The target is the J domain of pre-mRNA-splicing factor CWC23 from Saccharomyces cerevisiae.

Target sequence: NLYDVLELPTPLDVHTIYDDLPQIKRKYRTLALKYHPDKHPDNPSIIHKFHLLSTATNILTNADVRPHYDRWL

Starting minibinder sequence: LLEELLSLLERLIRIAKKTLEEVAADVEALAANPGAPEEDREITYDIYLLSKSMYNFLRRKYEEFKNGNFSDEEIESAIIFVRAMLAQQ

Co-folded model of the target and the binder:
């Protein structure tokens, strides 16, 4: 689940979604810096973590896509 | 519509399976290396669990759409999400 990737609670309420956007971006910045491939050059799997972080952020901050994902959950 | 969704999901599932296989191999390699830092083992195993969860989720959704009776609206909504995921690859 993409919320798990960002270490965020899965929203149960539409109002929570609107409050989430700045939190989602802030969490992405923190995690992206922590798991950046340049900081873990000897870990070949780290690129997959970084990619998951970017994917989750892009999906959850895209108003045209996020409702479709939340519907799937 | 349904054929398009299933084709897109098959592509996304293949990518997810490849990633899972790569991370699983990395977990095994770290297990065979007693000198590996514990932090690297923990990070790689967490990536493995996330990769496995994503793969299982996509496979489950594939079977749900294949075996279910979904409206065109529901199928179109799923296509939007799957296309967005493929665009991130």
């Amino acid at each position: 689940n993409l919320y798990d990737v960002l270490e965020l609670p899965t929203p149960l309420d539409v109002h929570t979604i609107y409050d989430d956007l700045p939190q989602i971006k802030r969490k992405y910045r923190t995690l992206a810096l922590k798991y950046h491939p340049d900081k873990h050059p000897d870990n070949p799997s780290i690129i997959h973590k970084f990619h998951l972080l970017s994917t989750a952020t892009n999906i959850l901050t895209n108003a045209d896509v996020r409702p479709h994902y939340d519907r799937w959950l | 519509l349904l054929e398009e969704l299933l084709s897109l999901l098959e592509r996304l599932i293949r990518i997810a399976k490849k990633t899972l296989e790569e991370v699983a191999a990395d977990v095994e390699a770290l297990a065979a290396n007693p000198g590996a830092p514990e932090e690297d083992r923990e990070i790689t195993y967490d990536i493995y669990l996330l990769s496995k969860s994503m793969y299982n989720f996509l496979r489950r959704k594939y079977e749900e759409f294949k075996n279910g009776n979904f409206s065109d609206e529901e199928i179109e909504s799923a296509i939007i999400f799957v296309r967005a995921m493929l665009a991130q690859q």

All structures and binding outcomes described here are computed predictions, not measurements.

## Trial 1: Q88N

Q: Binder Gln88, in helix 3, touches target Thr55 and hydrogen-bonds to Asn58 and, through its backbone, His51. What does Q88N do?

A: The modelled interface is essentially unchanged, so the starting design remains the running best. Asn88 keeps the same partners, suggesting that either amide can reach them.

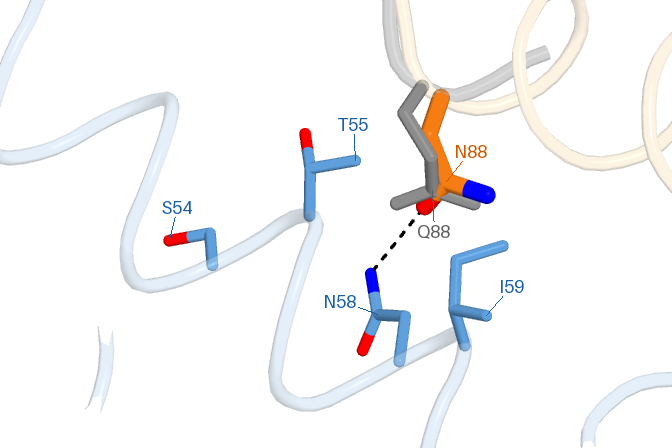
Q88N beside target Ser54, Thr55, Asn58 and Ile59, with the old side chain gray, the new one orange and target residues blue. Here and below, any dashes link polar atoms that lie close in one sampled model; the text goes by what most predictions agree on, which may be fewer bonds.

## Trial 2: F57E

Q: Binder Phe57, in helix 2, rests against target Trp72. How does F57E fare?

A: The edit is computed to be favorable and is carried forward. Glu57 hydrogen-bonds to Trp72, while binder Leu58 gains contact with that ring and binder Phe81 with target His68. This spot may suit a hydrogen-bond acceptor, with neighbors supplying the nonpolar contact.

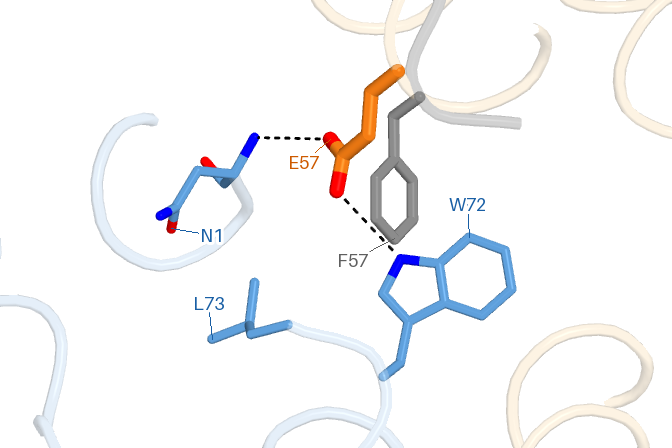
F57E beside target Asn1, Trp72 and Leu73.

## Trial 3: E22D and I43M

Q: Binder Glu22, in helix 1, hydrogen-bonds to target His48, and binder Ile43, in helix 2, touches target Tyr35. What follows from E22D with I43M?

A: The pair is computed to be neutral and is not kept. The shorter Asp22 hardly reaches His48, while Met43 spreads across target Tyr35, His40 and Ile46. A loss and a gain may cancel, or both may matter little.

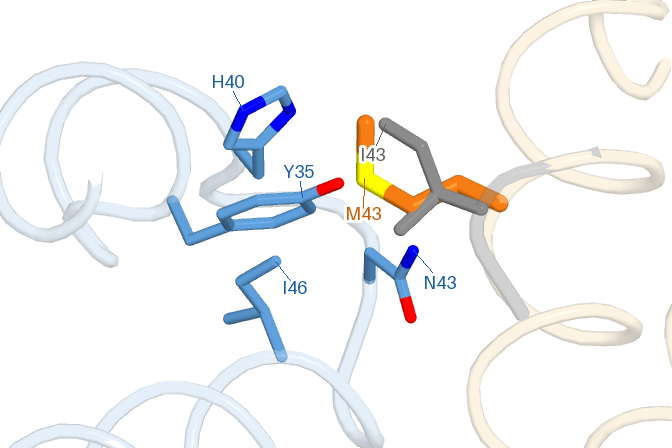
I43M among target Tyr35, His40, Asn43 and Ile46.

## Trial 4: Q88N

Q: Binder Gln88 still meets target His51, Thr55 and Asn58. Does Q88N matter with binder Glu57 in place?

A: The modelled interface holds level, and the running best stands. Asn88 retains the hydrogen bond to Asn58 and adds a backbone bond to Thr55, but lies less snugly against Asn58, apparently an even trade.

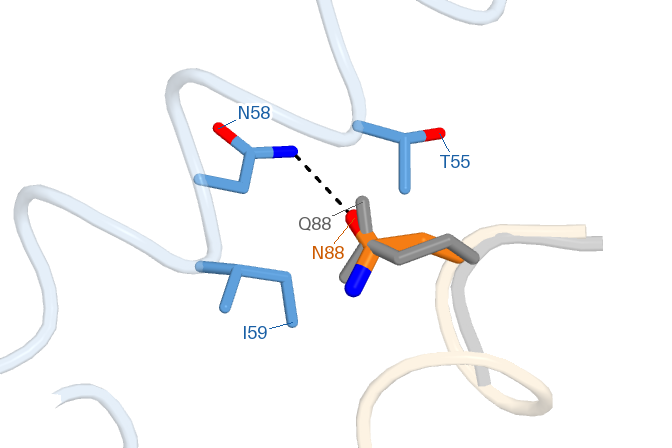
Q88N near target Thr55, Asn58 and Ile59.

## Trial 5: I43M and L50E

Q: Along helix 2, binder Ile43 touches target Tyr35 and binder Leu50 touches target Leu52. What happens with I43M and L50E?

A: The modelled interface improves, and both edits join the running best. Met43 reaches target Tyr35, His40 and Ile46, while Glu50 keeps the Leu52 contact and forms a salt bridge with target Lys49. Charge pairing and a longer, flexible nonpolar chain could both help; neither edit is tested alone.

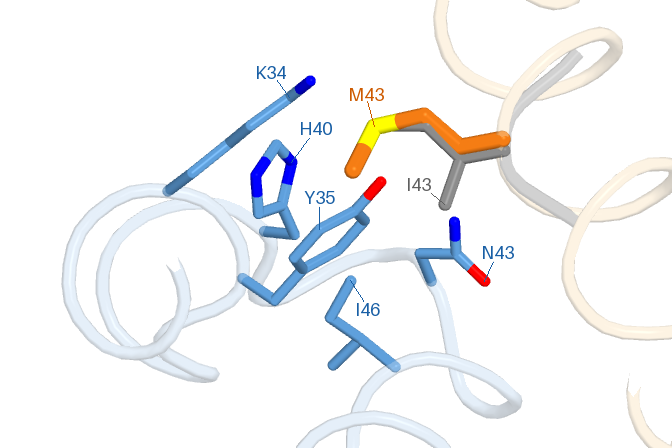
I43M among target Lys34, Tyr35, His40, Asn43 and Ile46.

## Trial 6: E22Y and A84I

Q: Binder Glu22 hydrogen-bonds to target His48, and binder Ala84, in helix 3, sits against target Val65. How do E22Y and A84I fare?

A: Together they are computed to be unfavorable and are dropped. Tyr22 lies against target Pro44 and His48 without the hydrogen bond, and Ile84 adds target Ile59. Binder Val23 and Ser77 lose some packing, so the extra bulk may shift how the helices sit.

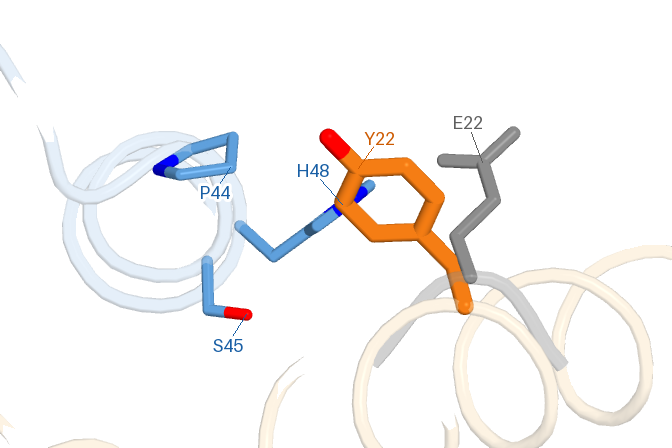
E22Y beside target Pro44, Ser45 and His48.

## Trial 7: F65V and S77H

Q: Binder Phe65, in helix 2, touches target Trp72, and binder Ser77, in helix 3, hydrogen-bonds to target His68. What do F65V and S77H bring?

A: The modelled interface deteriorates, so neither is kept. His77 bonds to target His68 and Arg71, and Val65 still touches Trp72, but binder Leu58 and Val82 lose that ring. A looser enclosure of the tryptophan may outweigh the added bond.

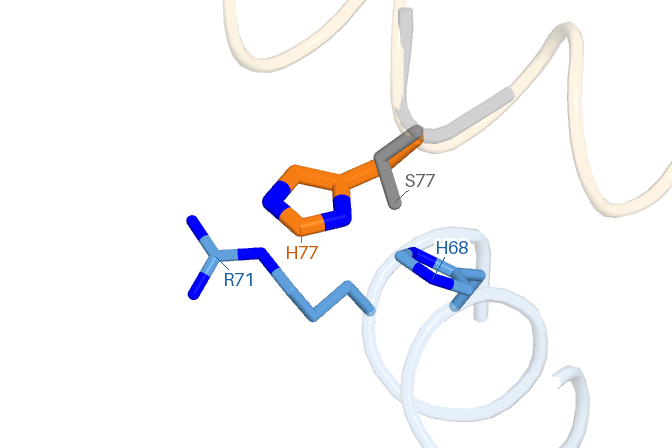
S77H beside target His68 and Arg71.

## Trial 8: E50L and E57F

Q: Binder Glu50 pairs with target Lys49 and touches Leu52, while binder Glu57 now hydrogen-bonds to the backbone of target Asn1. What happens when E50L and E57F restore the starting residues?

A: The change is computed to be strongly unfavorable and is discarded. Leu50 touches Lys49 but cannot pair with its charge, and Phe57 returns to target Trp72. Losing both carboxylates' polar contacts is a likely cause, though their shares are unknown.

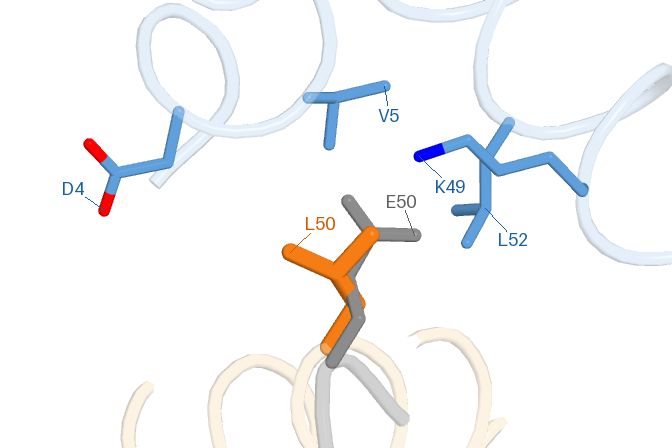
E50L among target Asp4, Val5, Lys49 and Leu52.

## Trial 9: E57M and S77E

Q: Binder Glu57 bonds to the backbone of target Asn1, and binder Ser77 to target His68. What is the effect of E57M with S77E?

A: The running best stays, because the modelled interface deteriorates. Glu77 keeps the His68 bond and reaches target Arg71. Met57 settles against target Trp72, which loses binder Leu9, Phe65 and Ala78. A nonpolar residue at 57 may disturb this cluster, although S77E could also be responsible.

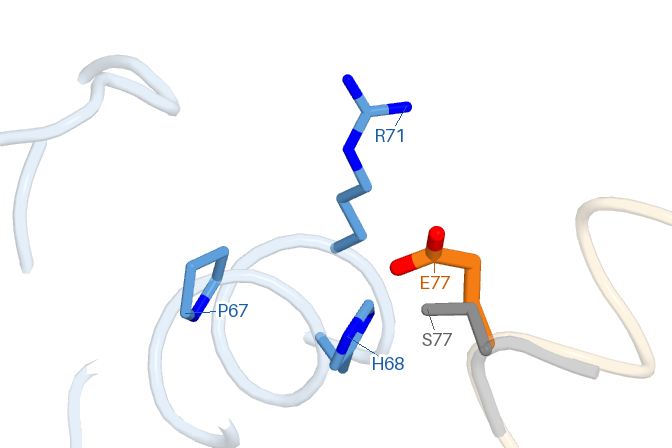
S77E beside target Pro67, His68 and Arg71.

## Trial 10: V23Q and I47L

Q: Binder Val23, in helix 1, touches target Ser45 and His48; binder Ile47, in helix 2, touches target Ser45, Ile46 and Lys49. How do V23Q and I47L fare?

A: The computed result is about the same, and the edits are set aside. Gln23 keeps only His48, and Leu47 keeps Ser45 and Lys49. Binder Glu57 also loses its bond to target Asn1, which suggests that this bond alone does not explain the glutamate's value.

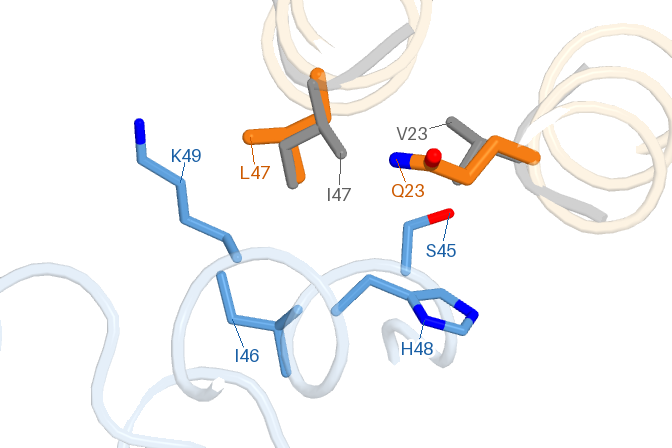
I47L and V23Q beside target Ser45, Ile46, His48 and Lys49.

## Trial 11: E22A and I47T

Q: Binder Glu22 bonds to target His48, and binder Ile47 lies across target Ser45, Ile46 and Lys49. What do E22A and I47T do?

A: This pair is computed to be unfavorable and is not retained. Both smaller side chains merely graze the target. Since leucine is tolerated at 47, losing nonpolar bulk there is a plausible cause, but it cannot be separated from E22A.

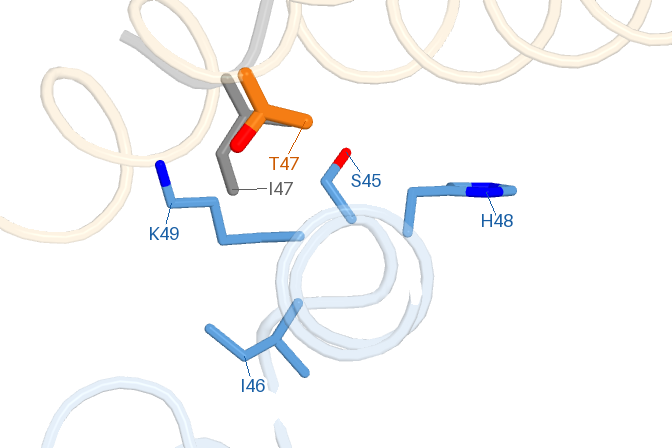
I47T beside target Ser45, Ile46, His48 and Lys49.

## Trial 12: Q88N

Q: In the running best, binder Gln88 touches target Thr55 and hydrogen-bonds to Asn58. What does Q88N do in this setting?

A: There is no appreciable change in the modelled interface, so Gln88 stays. Asn88 holds both partners and adds a backbone bond to target His51. The two amides again appear interchangeable.

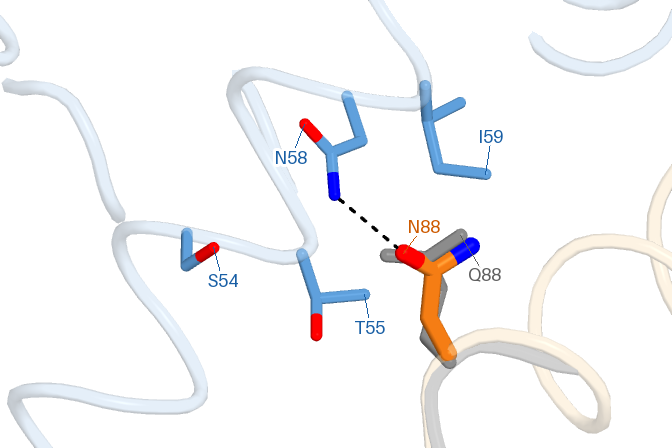
Q88N near target Ser54, Thr55, Asn58 and Ile59.

## Trial 13: M43I and E57F

Q: Binder Met43 contacts target Tyr35, His40 and Ile46, and binder Glu57 bonds to the backbone of target Asn1. What follows from M43I with E57F?

A: The modelled interface deteriorates sharply, and both are rejected. Ile43 scarcely reaches its neighbors on the target, and Phe57 leans on target Trp72. Both large setbacks so far share E57F, which agrees with the isolated gain from F57E, though the shorter reach at 43 may add to the cost.

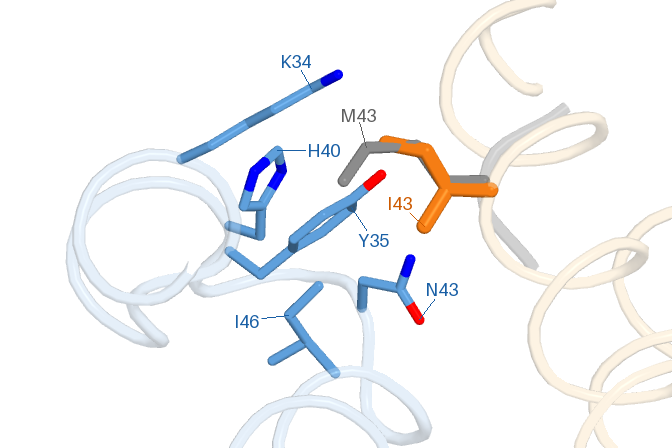
M43I among target Lys34, Tyr35, His40, Asn43 and Ile46.

## Trial 14: V23H and F81Y

Q: Binder Val23 touches target Ser45 and His48, and binder Phe81, in helix 3, sits among target Ile59, His68, Tyr69 and Trp72. How do V23H and F81Y fare?

A: They are computed to be favorable and enter the running best. His23 keeps both partners and adds a hydrogen bond to Ser45, while Tyr81 keeps all but Ile59. Binder Asp40 gains bonds to target His40 and Asn43, although binder Glu22 loses its bond to His48. The new polar contacts may explain the gain, which cannot be assigned to either edit.

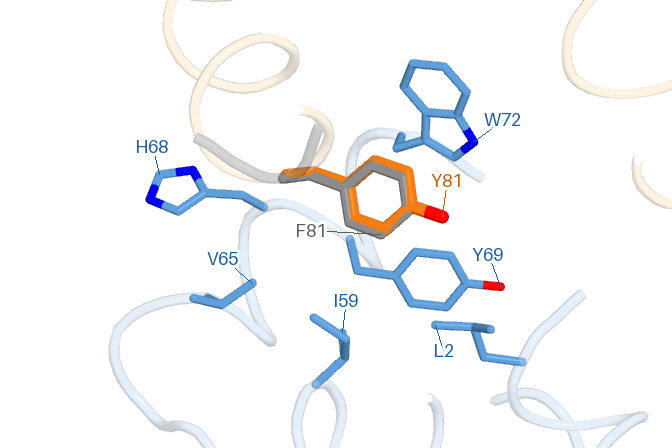
F81Y among target Leu2, Ile59, Val65, His68, Tyr69 and Trp72.

## Trial 15: M43Y and Q88A

Q: Binder Met43 now contacts target Lys34, Tyr35, His40 and Ile46; binder Gln88 touches target Thr55 and bonds to Asn58. What do M43Y and Q88A bring?

A: The modelled interface deteriorates, leaving the running best in place. Tyr43 keeps the same partners, but Ala88 loses the Asn58 bond, and binder Asp40 loses its bond to target Asn43. The missing amide, the stiffer ring or both may be responsible.

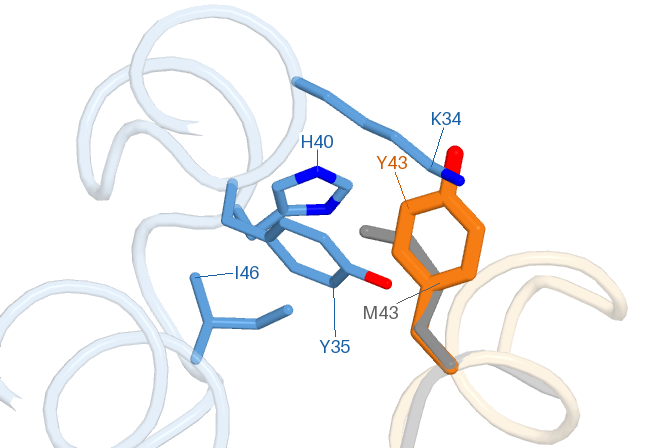
M43Y among target Lys34, Tyr35, His40 and Ile46.

## Trial 16: D40W and M54S

Q: In helix 2, binder Asp40 bonds to target His40 and Asn43, and binder Met54 rests on target Leu52. What happens with D40W and M54S?

A: The combination is computed to be unfavorable and is dropped. Trp40 only brushes the two loop residues, and Ser54 makes no lasting contact with the target. The cost probably comes from the lost hydrogen bonds, the lost nonpolar contact or both.

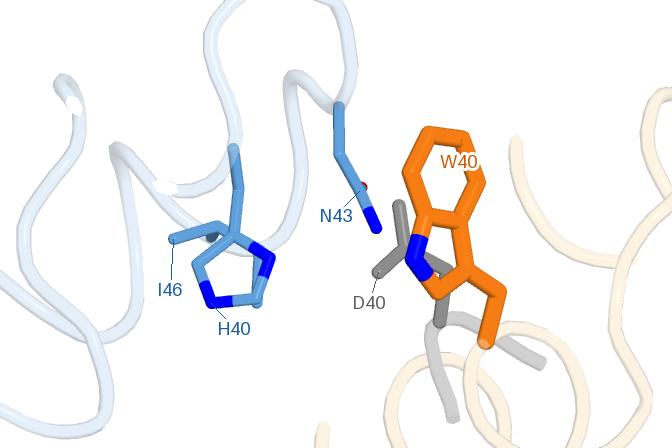
D40W beside target His40, Asn43 and Ile46.

## Trial 17: E50Y

Q: Binder Glu50 forms a salt bridge with target Lys49. What does E50Y do?

A: With this single edit the modelled interface deteriorates, so Glu50 stays. Tyr50 lies against target Val5 and Leu52, the salt bridge disappears, and binder His23 loses hold of target Ser45. As with leucine here, nonpolar contact seems a poor substitute for charge pairing.

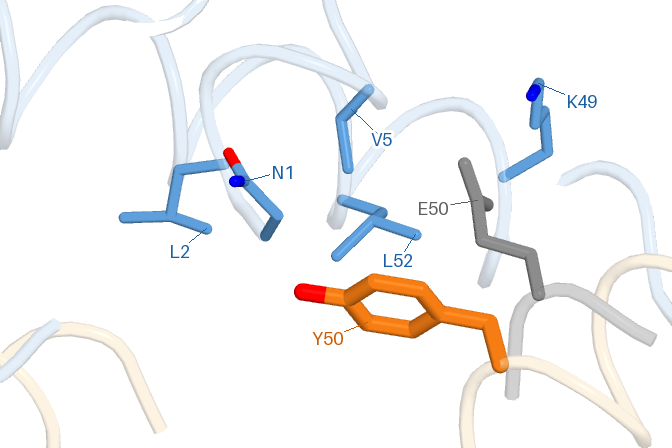
E50Y among target Asn1, Leu2, Val5, Lys49 and Leu52.

## Trial 18: Y81W and M85L

Q: In helix 3, binder Tyr81 touches target His68, Tyr69 and Trp72, and binder Met85 touches target Leu2, Thr55 and Ile59. How do Y81W and M85L fare?

A: The pair is computed to be unfavorable and is not kept. Trp81 holds the same partners, whereas Leu85 loses Leu2 and only skims Thr55 and Ile59. Leucine's shorter reach is a plausible reason, though the larger ring may also contribute.

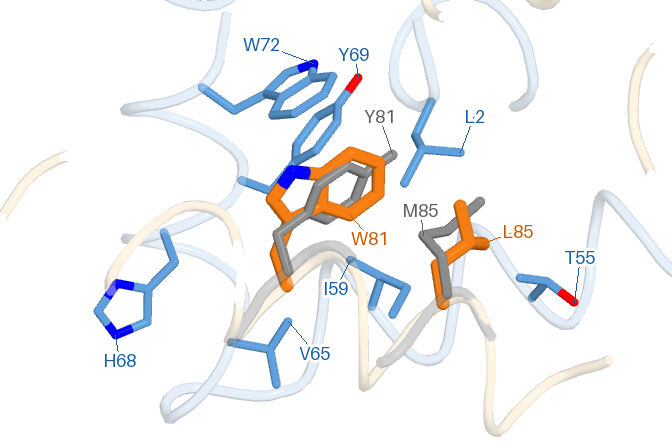
Y81W and M85L among target Leu2, Thr55, Ile59, Val65, His68, Tyr69 and Trp72.

## The overall best design

The best design comes from trial 14 and carries V23H, I43M, L50E, F57E and F81Y. Its modelled interface improves greatly on the start and is predicted with moderate confidence.

Final sequence: LLEELLSLLERLIRIAKKTLEEHAADVEALAANPGAPEEDREMTYDIYLESKSMYNELRRKYEEFKNGNFSDEEIESAIIYVRAMLAQQ

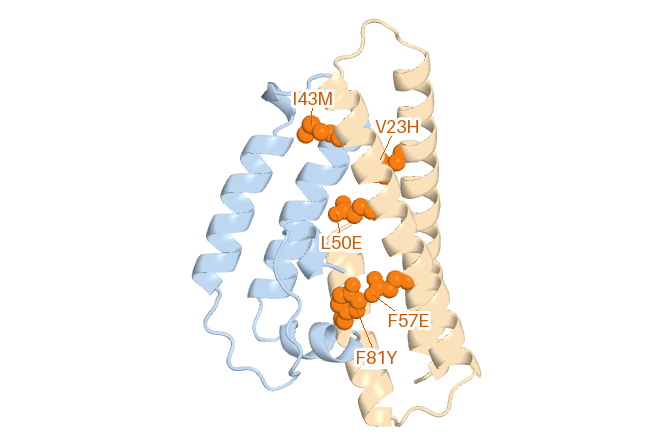
The final complex, with the target pale blue, the binder pale orange and side chains that differ from the start as orange spheres.

## What this target wants from a binder

The predictions most clearly favor glutamate at binder positions 50 and 57, each supported by a single edit. Glu50 pairs with target Lys49. Glu57 has no steady target contact in the final model, so contacts do not fully explain its advantage.

The other preferences rest mostly on paired edits and are less certain. The predictions favor keeping target Trp72 enclosed by binder Leu9, Leu58, Lys61, Phe65, Ala78, Tyr81 and Val82, with a small serine at 77 bonding to target His68. They favor flexible methionines at binder positions 43, 54 and 85, and isoleucine or leucine at 47. For polar contacts, they favor binder His23 beside target Ser45, binder Asp40 beside target His40 and Asn43, and either amide at 88 beside target Asn58.

In these models, the changes to avoid are nonpolar or aromatic replacements at binder positions 50 and 57 and, more tentatively, large rings at 22, 40 and 43, added bulk at 77, 81 and 84, and shorter side chains at 47, 54, 65 and 85.